User: The target is a fimbrial protein from Citrobacter.

Target sequence: MGTHSQQTSTANLKLDCDADANINVTLTGTQNPDTADDSVLELSNQGDDKVAAGIGVQLLYNDTPLELNKMLNLKRSAGDQESFPITARYIQTKDKVRAGQANATATLNLTYQ

Starting minibinder: NFYTIRVLIFINMYAFFLPGGHLYLYLQPIKLVVRPHYYGDEEEYESEEEWEKRNKEMEKEMKKENKEMEKEFKKMEEEYKKQ

This is the structural model for those sequences.
Amino acid sequence: MGTHSQQTSTANLKLDCDADANINVTLTGTQNPDTADDSVLELSNQGDDKVAAGIGVQLLYNDTPLELNKMLNLKRSAGDQESFPITARYIQTKDKVRAGQANATATLNLTYQ
Amino acid sequence: NFYTIRVLIFINMYAFFLPGGHLYLYLQPIKLVVRPHYYGDEEEYESEEEWEKRNKEMEKEMKKENKEMEKEFKKMEEEYKKQ
């Protein structure tokens, strides 16, 4: 079941992007083993009794789930500070869900050219 | 010449079940830790040990928050059963 939460949290990453910089963004982390969807993160310590089961975490950019290990080329407006909103939501990966901790971590790598 | 910025994203959530199968999520604000990686220009940001120490402190804080949410959930569950 691909049901996702209505509750989200958004953080704005602020970058000073001058000139027509070519920015490449890659999200890295651990794909949730309960799904073949490579935009779904595994929970920290998933499998432990205290950790939730049957859910994973998605990070969104421009309302689109970011895929792990896929380079995204961004085009920037010239000459100002840009805000990169990153939205987190959870997604149900199994029909049965167990309550618990649902922490996740990921790394966003930005390379400027 | 490349500039690389590494952003560590921490998502702290706690999932609760209310009676009746309703999933309630408590989602903390996303925490971003930005570590710019230049050619050794930002020595404070280059410390691997300080980075790891902050990560460990964040993990401890998240565990503490999760415990507090667990207590609050138990209270809500008891109140719901009383009606």
């Amino acid at each position: 079941m691909g049901t996702h939460s209505q509750q989200t949290s958004t953080a704005n990453l602020k970058l000073d992007c001058d000139a027509d910089a070519n920015i490449n963004v890659t999200l890295t982390g651990t794909q949730n083993p309960d799904t073949a969807d490579d935009s779904v993160l595994e929970l920290s310590n998933q499998g432990d009794d205290k950790v939730a089961a049957g859910i994973g975490v998605q990070l969104l950019y421009n309302d689109t789930p970011l895929e792990l290990n896929k380079m995204l080329n961004l085009k920037r407006s010239a000459g100002d500070q840009e805000s990169f909103p990153i939205t987190a939501r959870y997604i149900q990966t199994k029909d049965k869900v167990r309550a618990g901790q649902a922490n996740a971590t990921a790394t966003l790598n930005l390379t400027y050219q | 010449n490349f500039y690389t910025i590494r952003v560590l994203i921490f998502i702290n959530m706690y999932a609760f079940f209310l009676p009746g199968g309703h999933l309630y999520l408590y989602l903390q604000p996303i925490k971003l830790v930005v570590r710019p990686h230049y050619y050794g220009d930002e020595e404070e940001y280059e410390s691997e040990e300080e980075w790891e120490k902050r990560n460990k402190e964040m993990e401890k804080e998240m565990k503490k928050e999760n415990k507090e949410m667990e207590k609050e959930f138990k209270k809500m569950e008891e109140e719901y059963k009383k009606q």

All structures and binding outcomes here are predicted by a model, not measured in an experiment.

The first edit is L to P at position 8, in the binder's first strand, where the leucine grazes target A106 and T107. Is it true that predicted binding is unaffected?

Model: Yes, essentially. P8 only brushes target A106, while binder T4 gains a hydrogen bond to target T111 and binder V34 meets target L13. Proline often disrupts strands, but this leucine probably has little to lose. The starting design remains the current lead.

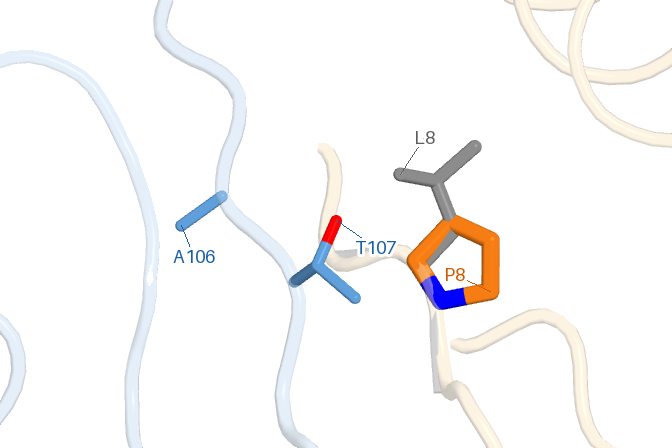
L to P at position 8 beside target A106 and T107, with the old side chain gray, the new one orange and target residues blue. In every panel, a dashed line is a polar contact in that particular model; the text counts only contacts that most of the models share.

User: In the same strand, binder A15 forms a backbone hydrogen bond with target G100. Does the variant with A to V at position 15 bind more tightly in the model?

Model: No, about as tightly, so the edit is dropped. V15 keeps that bond, which needs no particular side chain and may explain the tolerance. Elsewhere, binder L25 settles against target Q7.

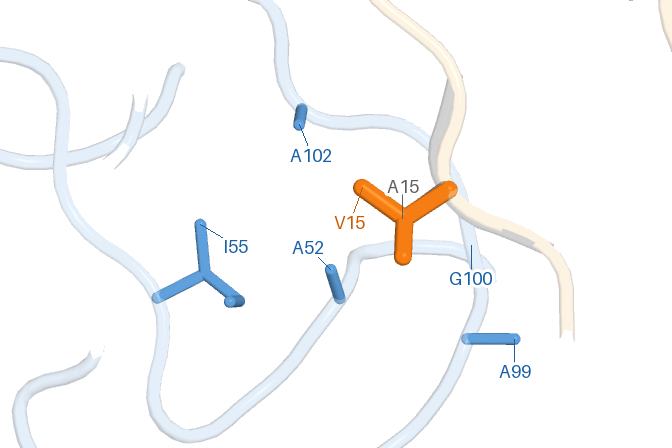
A to V at position 15, with target A99, G100 and A102.

User: Imagine V to W at position 7. This first-strand valine rests against target L13 and pairs its backbone with target L108. How does predicted affinity compare?

Model: It is lower, and the edit is discarded. The model cannot place this variant reliably, so its contacts are unknown. Tryptophan is plausibly too bulky for the space valine fills.

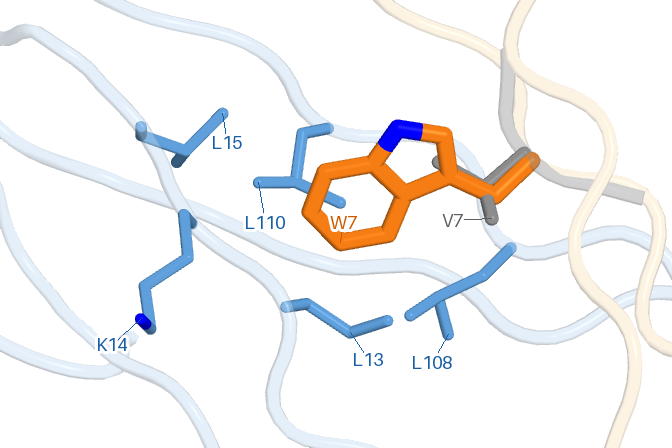
V to W at position 7, with target L13, L108 and L110.

User: Binder L25, in the second strand, lies loosely near target S5, Q7 and Y90. Is it true that L to V at position 25 leaves predicted binding unchanged?

Model: No, it rises, and this variant becomes the current lead. V25 sits firmly against target Y90. A shorter, beta-branched side chain favors strand geometry and may fit the aromatic ring more neatly.

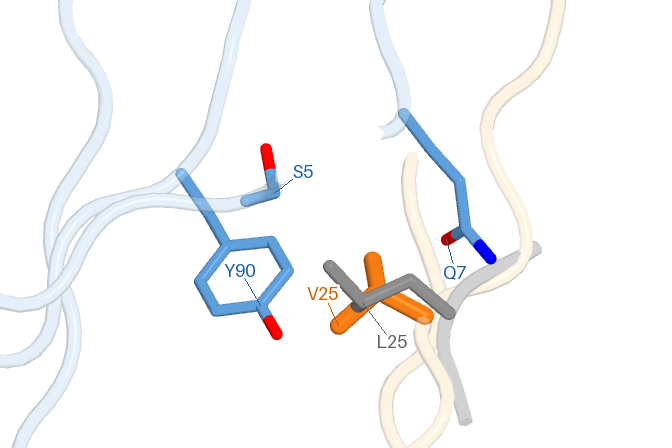
L to V at position 25, with target S5, Q7 and Y90.

User: Next come F to M at position 17 and L to M at position 32. Binder F17 contacts target V97 and A99, and binder L32, in the third strand, contacts target A11 and L13. Is this variant predicted to bind more tightly?

Model: No, about as tightly, and neither edit is kept. M17 retains only target V97, M32 trades target L13 for I86, and binder L23 picks up target I55. Flexible methionines seem to substitute one hydrophobic arrangement for another.

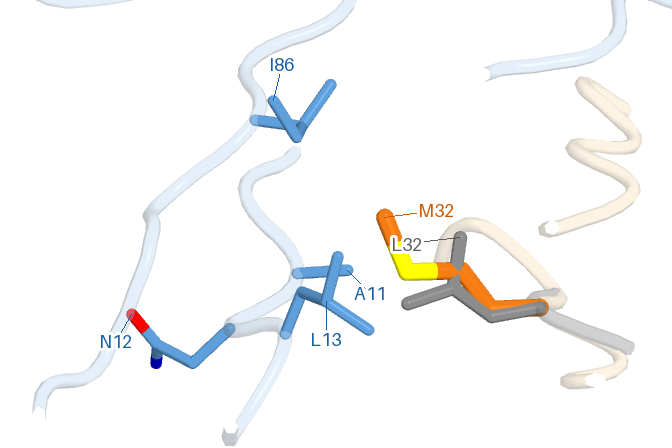
L to M at position 32, with target A11, L13 and I86.

User: Imagine the current lead with only L to R at position 8, replacing the leucine that skims target A106 and T107. What happens to computed affinity?

Model: It is higher, making this the current lead. R8 hydrogen-bonds to target T107. A long polar side chain can reach a threonine hydroxyl, which probably offers something that neither leucine nor proline can.

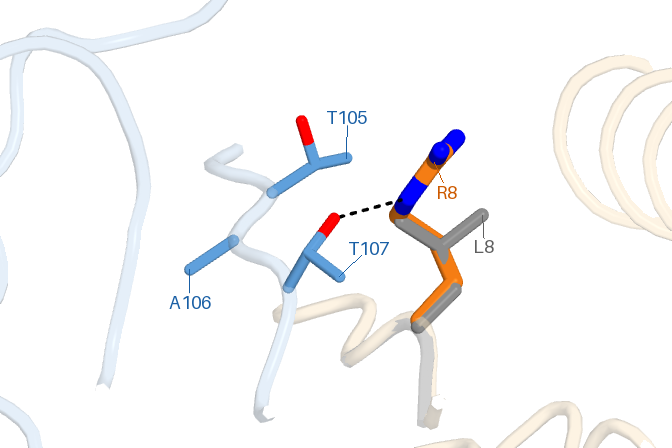
L to R at position 8, with target T105, A106 and T107.

User: Binder T4, early in the first strand, lightly touches target L110 and T111. Is it true that T to L at position 4 makes no difference to predicted binding?

Model: Yes, essentially none, so T4 stays. The leucine is just as loosely engaged, and binder F2 loses contact with target Q113. There appears to be no pocket here to reward extra hydrophobic bulk.

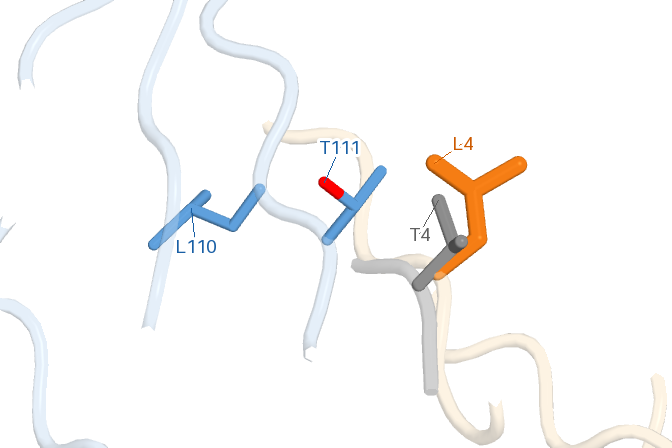
T to L at position 4, with target L110 and T111.

User: Now take Y to F at position 3, F to Y at position 17, V to T at position 34 and K to E at position 63. Binder Y3 lies against target Y112 and pairs with its backbone, binder F17 contacts target A99, binder V34 grazes target L13, and binder K63, in the helix, has no stable partner. Is tighter binding predicted?

Model: Yes, and all these edits enter the current lead. F3 and T34 behave like their predecessors. Y17 keeps target A99, contacts target V97 and hydrogen-bonds to its backbone. E63 forms a salt bridge with target K50 and a hydrogen bond with target Q101. The added polar contacts could explain the gain, but no single edit can be credited.

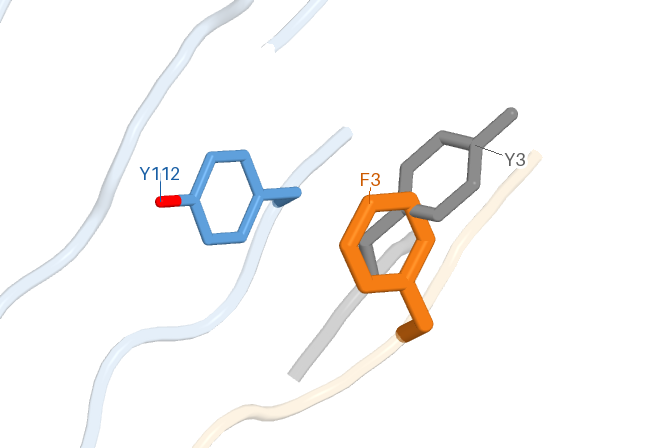
Y to F at position 3, with target Y112.

User: Imagine L to E at position 27, where the second-strand leucine leans on target T8 and S9. How does predicted affinity compare?

Model: It is comparable, so the current lead stands. E27 retains target S9. Binder M13 shifts from target Y90 to A88 and R89, and binder I9 loses target I86. The polar surface beside position 27 is probably exposed enough to accept a charge.

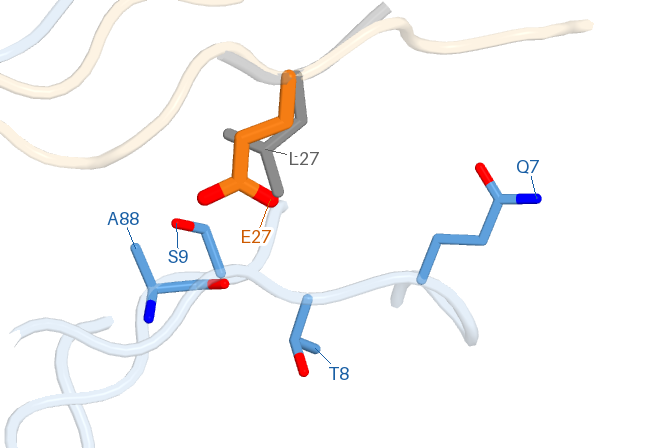
L to E at position 27, with target Q7, T8 and S9.

User: Binder N66, in the helix, contacts target Q101 and hydrogen-bonds to target N103. Is it true that N to H at position 66 leaves modelled binding unaffected?

Model: No, it drops, and N66 stays. H66 still touches target Q101 and now hydrogen-bonds to it, but loses target N103. Binder F2 also gains contact with target Y112. Asparagine's compact amide likely suits target N103 in a way the ring cannot match.

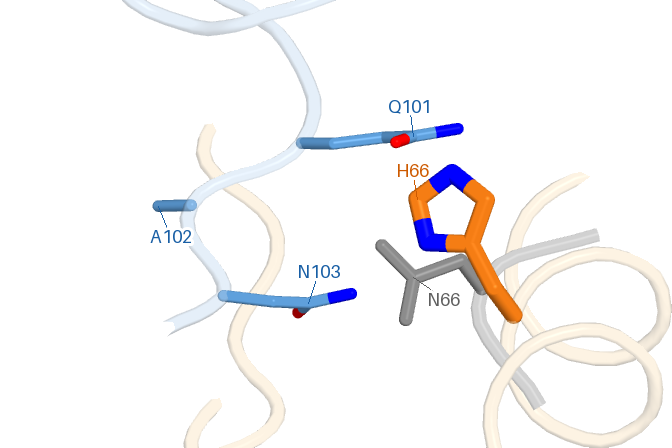
N to H at position 66, with target Q101 and N103.

User: Consider N to L at position 12 with I to H at position 30. Binder N12 brushes target N103. Binder I30, in a loop, hydrogen-bonds through its backbone to target S9 and nestles among target S9, T10, A11, T87 and A88. Does this variant bind more tightly in the model?

Model: No, far less tightly, and both edits are dropped. L12 remains marginal. H30 keeps target S9, T10 and A11 and hydrogen-bonds to S9 and the backbones of target A11 and I86, but loses T87 and A88. Binder R8 gains target T105 and A106, while binder I9 loses target L59 and I86, and binder Y17 stops resting on target V97. A polar ring may disturb the hydrophobic packing despite its new bonds, although the edit at position 12 could share responsibility.

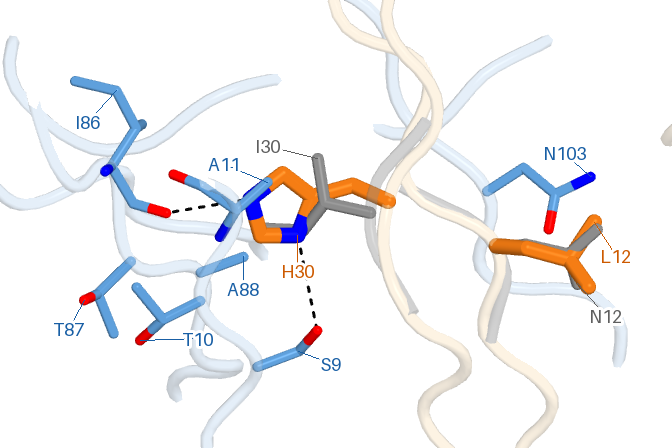
I to H at position 30 and N to L at position 12, with target S9, A11, I86, A88 and N103.

User: Imagine F to M at position 16 plus L to Q at position 27. Binder F16 only skims target A99, and binder L27 contacts target T8 and S9. Where does predicted affinity land?

Model: At about the same level, so neither is carried forward. M16 is equally peripheral, and Q27 hovers near target Q7, T8, S9 and A88. Binder M13 trades target Y90 for R89, and binder I9 loses target I86. As with glutamate, the result suggests that leucine is dispensable at position 27.

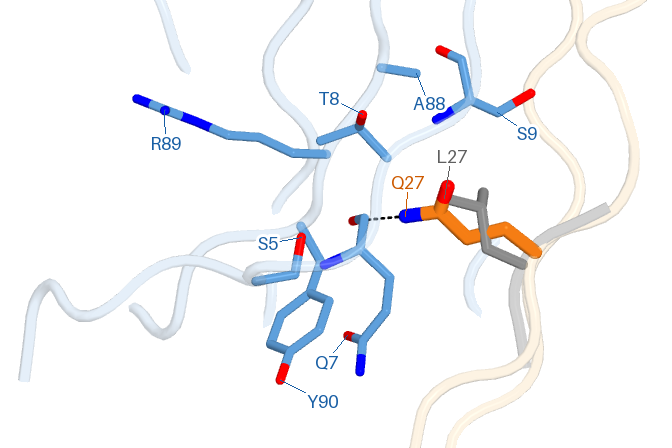
L to Q at position 27, with target Q7, T8, S9 and A88.

User: Is it true that I to V at position 30, trimming the isoleucine set among target S9, T10, A11, T87 and A88, leaves predicted binding unaffected?

Model: Yes, essentially, and the current lead keeps I30. V30 preserves the backbone bond to target S9 and contact with target S9 and A11, giving up the rest. A smaller branched hydrophobic side chain apparently suffices.

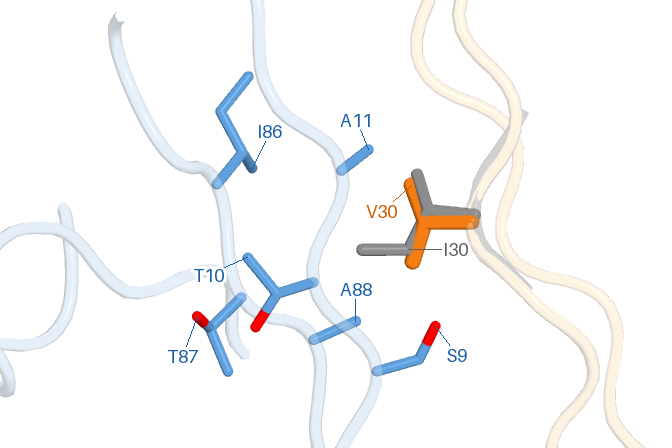
I to V at position 30, with target S9, A11, T87 and A88.

User: Binder F2, in the opening loop, rests on target T111 and Q113, and binder F16 grazes target A99. With F to K at position 2 and F to G at position 16, is binding predicted to be tighter?

Model: Yes, and this variant becomes the current lead. K2 and G16 have the same partners as before, so the contacts do not explain the gain. Removing exposed aromatic rings might help, but neither edit is tested alone.

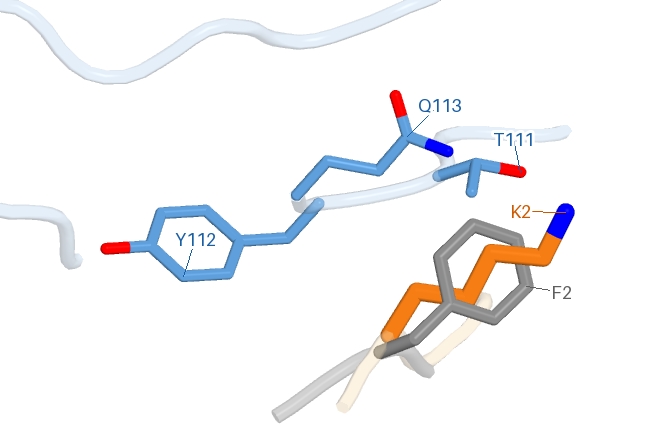
F to K at position 2, with target T111, Y112 and Q113.

User: Imagine I to V at position 11, L to F at position 27, L to I at position 32 and E to Q at position 63. Binder I11 contacts target V57, L59 and A104 and pairs with the A104 backbone. Binder L27 meets target Q7, T8 and S9, binder L32 meets target A11, and binder E63 has no lasting partner in the current lead. How does computed affinity compare?

Model: It is lower, so none is kept. V11 retains target V57 and the backbone bond, but trades its packing with target L59 and A104 for A88. F27 swaps target S9 for R89 and Y90, I32 moves to target L13, Q63 hydrogen-bonds to target Q101, and binder I9 gains target L108. Valine may underfill the hydrophobic site at position 11, though the edits cannot be separated.

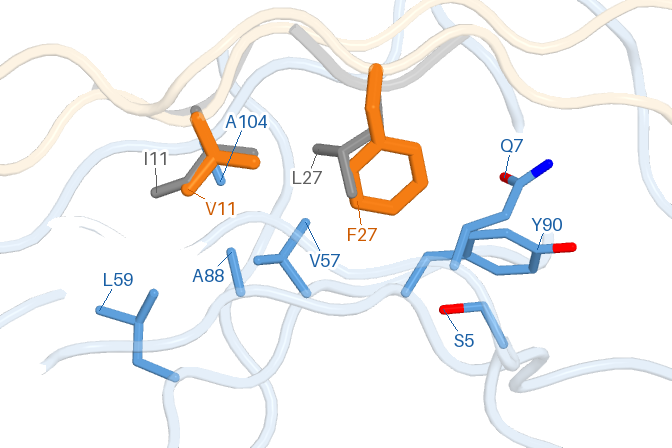
I to V at position 11 and L to F at position 27, with target Q7, V57, L59, A88 and Y90.

User: Binder T4 now hydrogen-bonds to target T111. Is it true that T to A at position 4 leaves predicted binding unchanged?

Model: Yes, essentially, so the current lead stays. A4 loses the bond and only brushes target L110 and T111. Binder I5 gains side-chain contact with target L110, while binder K2 loses target T111. Since leucine is also tolerated, this side chain probably contributes little.

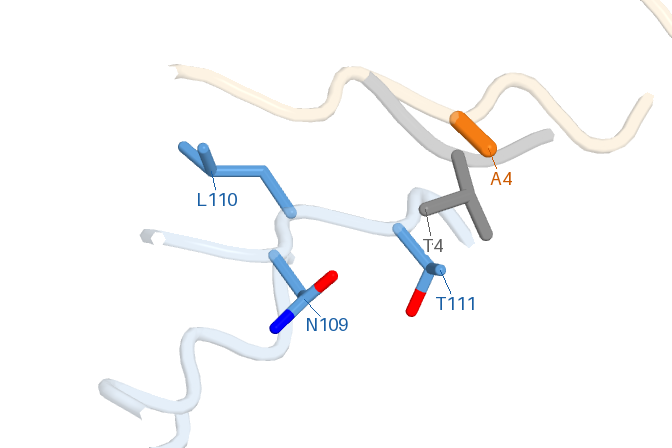
T to A at position 4, with target L110 and T111.

User: Which design is best overall, and what does this target want from a binder?

Model: The best is the variant that introduces K2 and G16, carrying F3, R8, Y17, V25, T34 and E63 from earlier. It is predicted to bind far better than the start, with a confidently modelled interface.

Final sequence: NKFTIRVRIFINMYAGYLPGGHLYVYLQPIKLVTRPHYYGDEEEYESEEEWEKRNKEMEKEMEKENKEMEKEFKKMEEEYKKQ

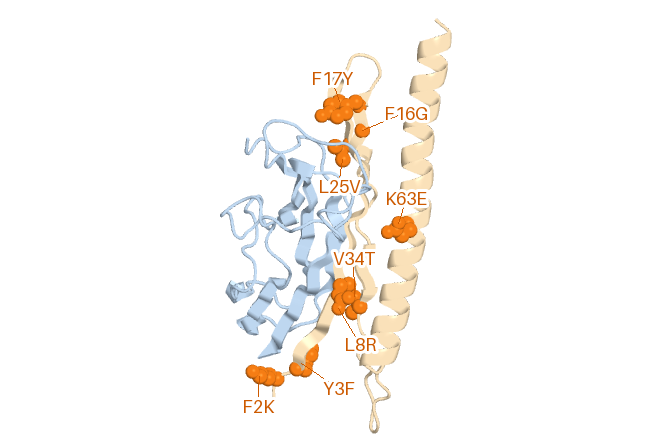
The final complex, with the target pale blue, the binder pale orange and side chains that differ from the start as orange spheres.

The predictions favor a long binder strand whose odd positions from 3 to 15 pair their backbones with the target from Y112 back to G100. Hydrophobic side chains accompany that pairing: binder F3 against target Y112, V7 against target L13, I9 and I11 toward target L59, and M13 against target Y90. Around this strand they favor arginine at binder position 8 for target T107, valine at 25 for target Y90, isoleucine or valine at 30 for target S9 and A11, and asparagine at 66 for target N103. Binder positions 4, 15 and 27 look more forgiving.

They disfavor tryptophan at position 7 and histidine at 66. Histidine at 30 and valine at 11 also deserve caution, although each appears only alongside other edits. Extra hydrogen bonds seem most useful when they leave the hydrophobic packing intact.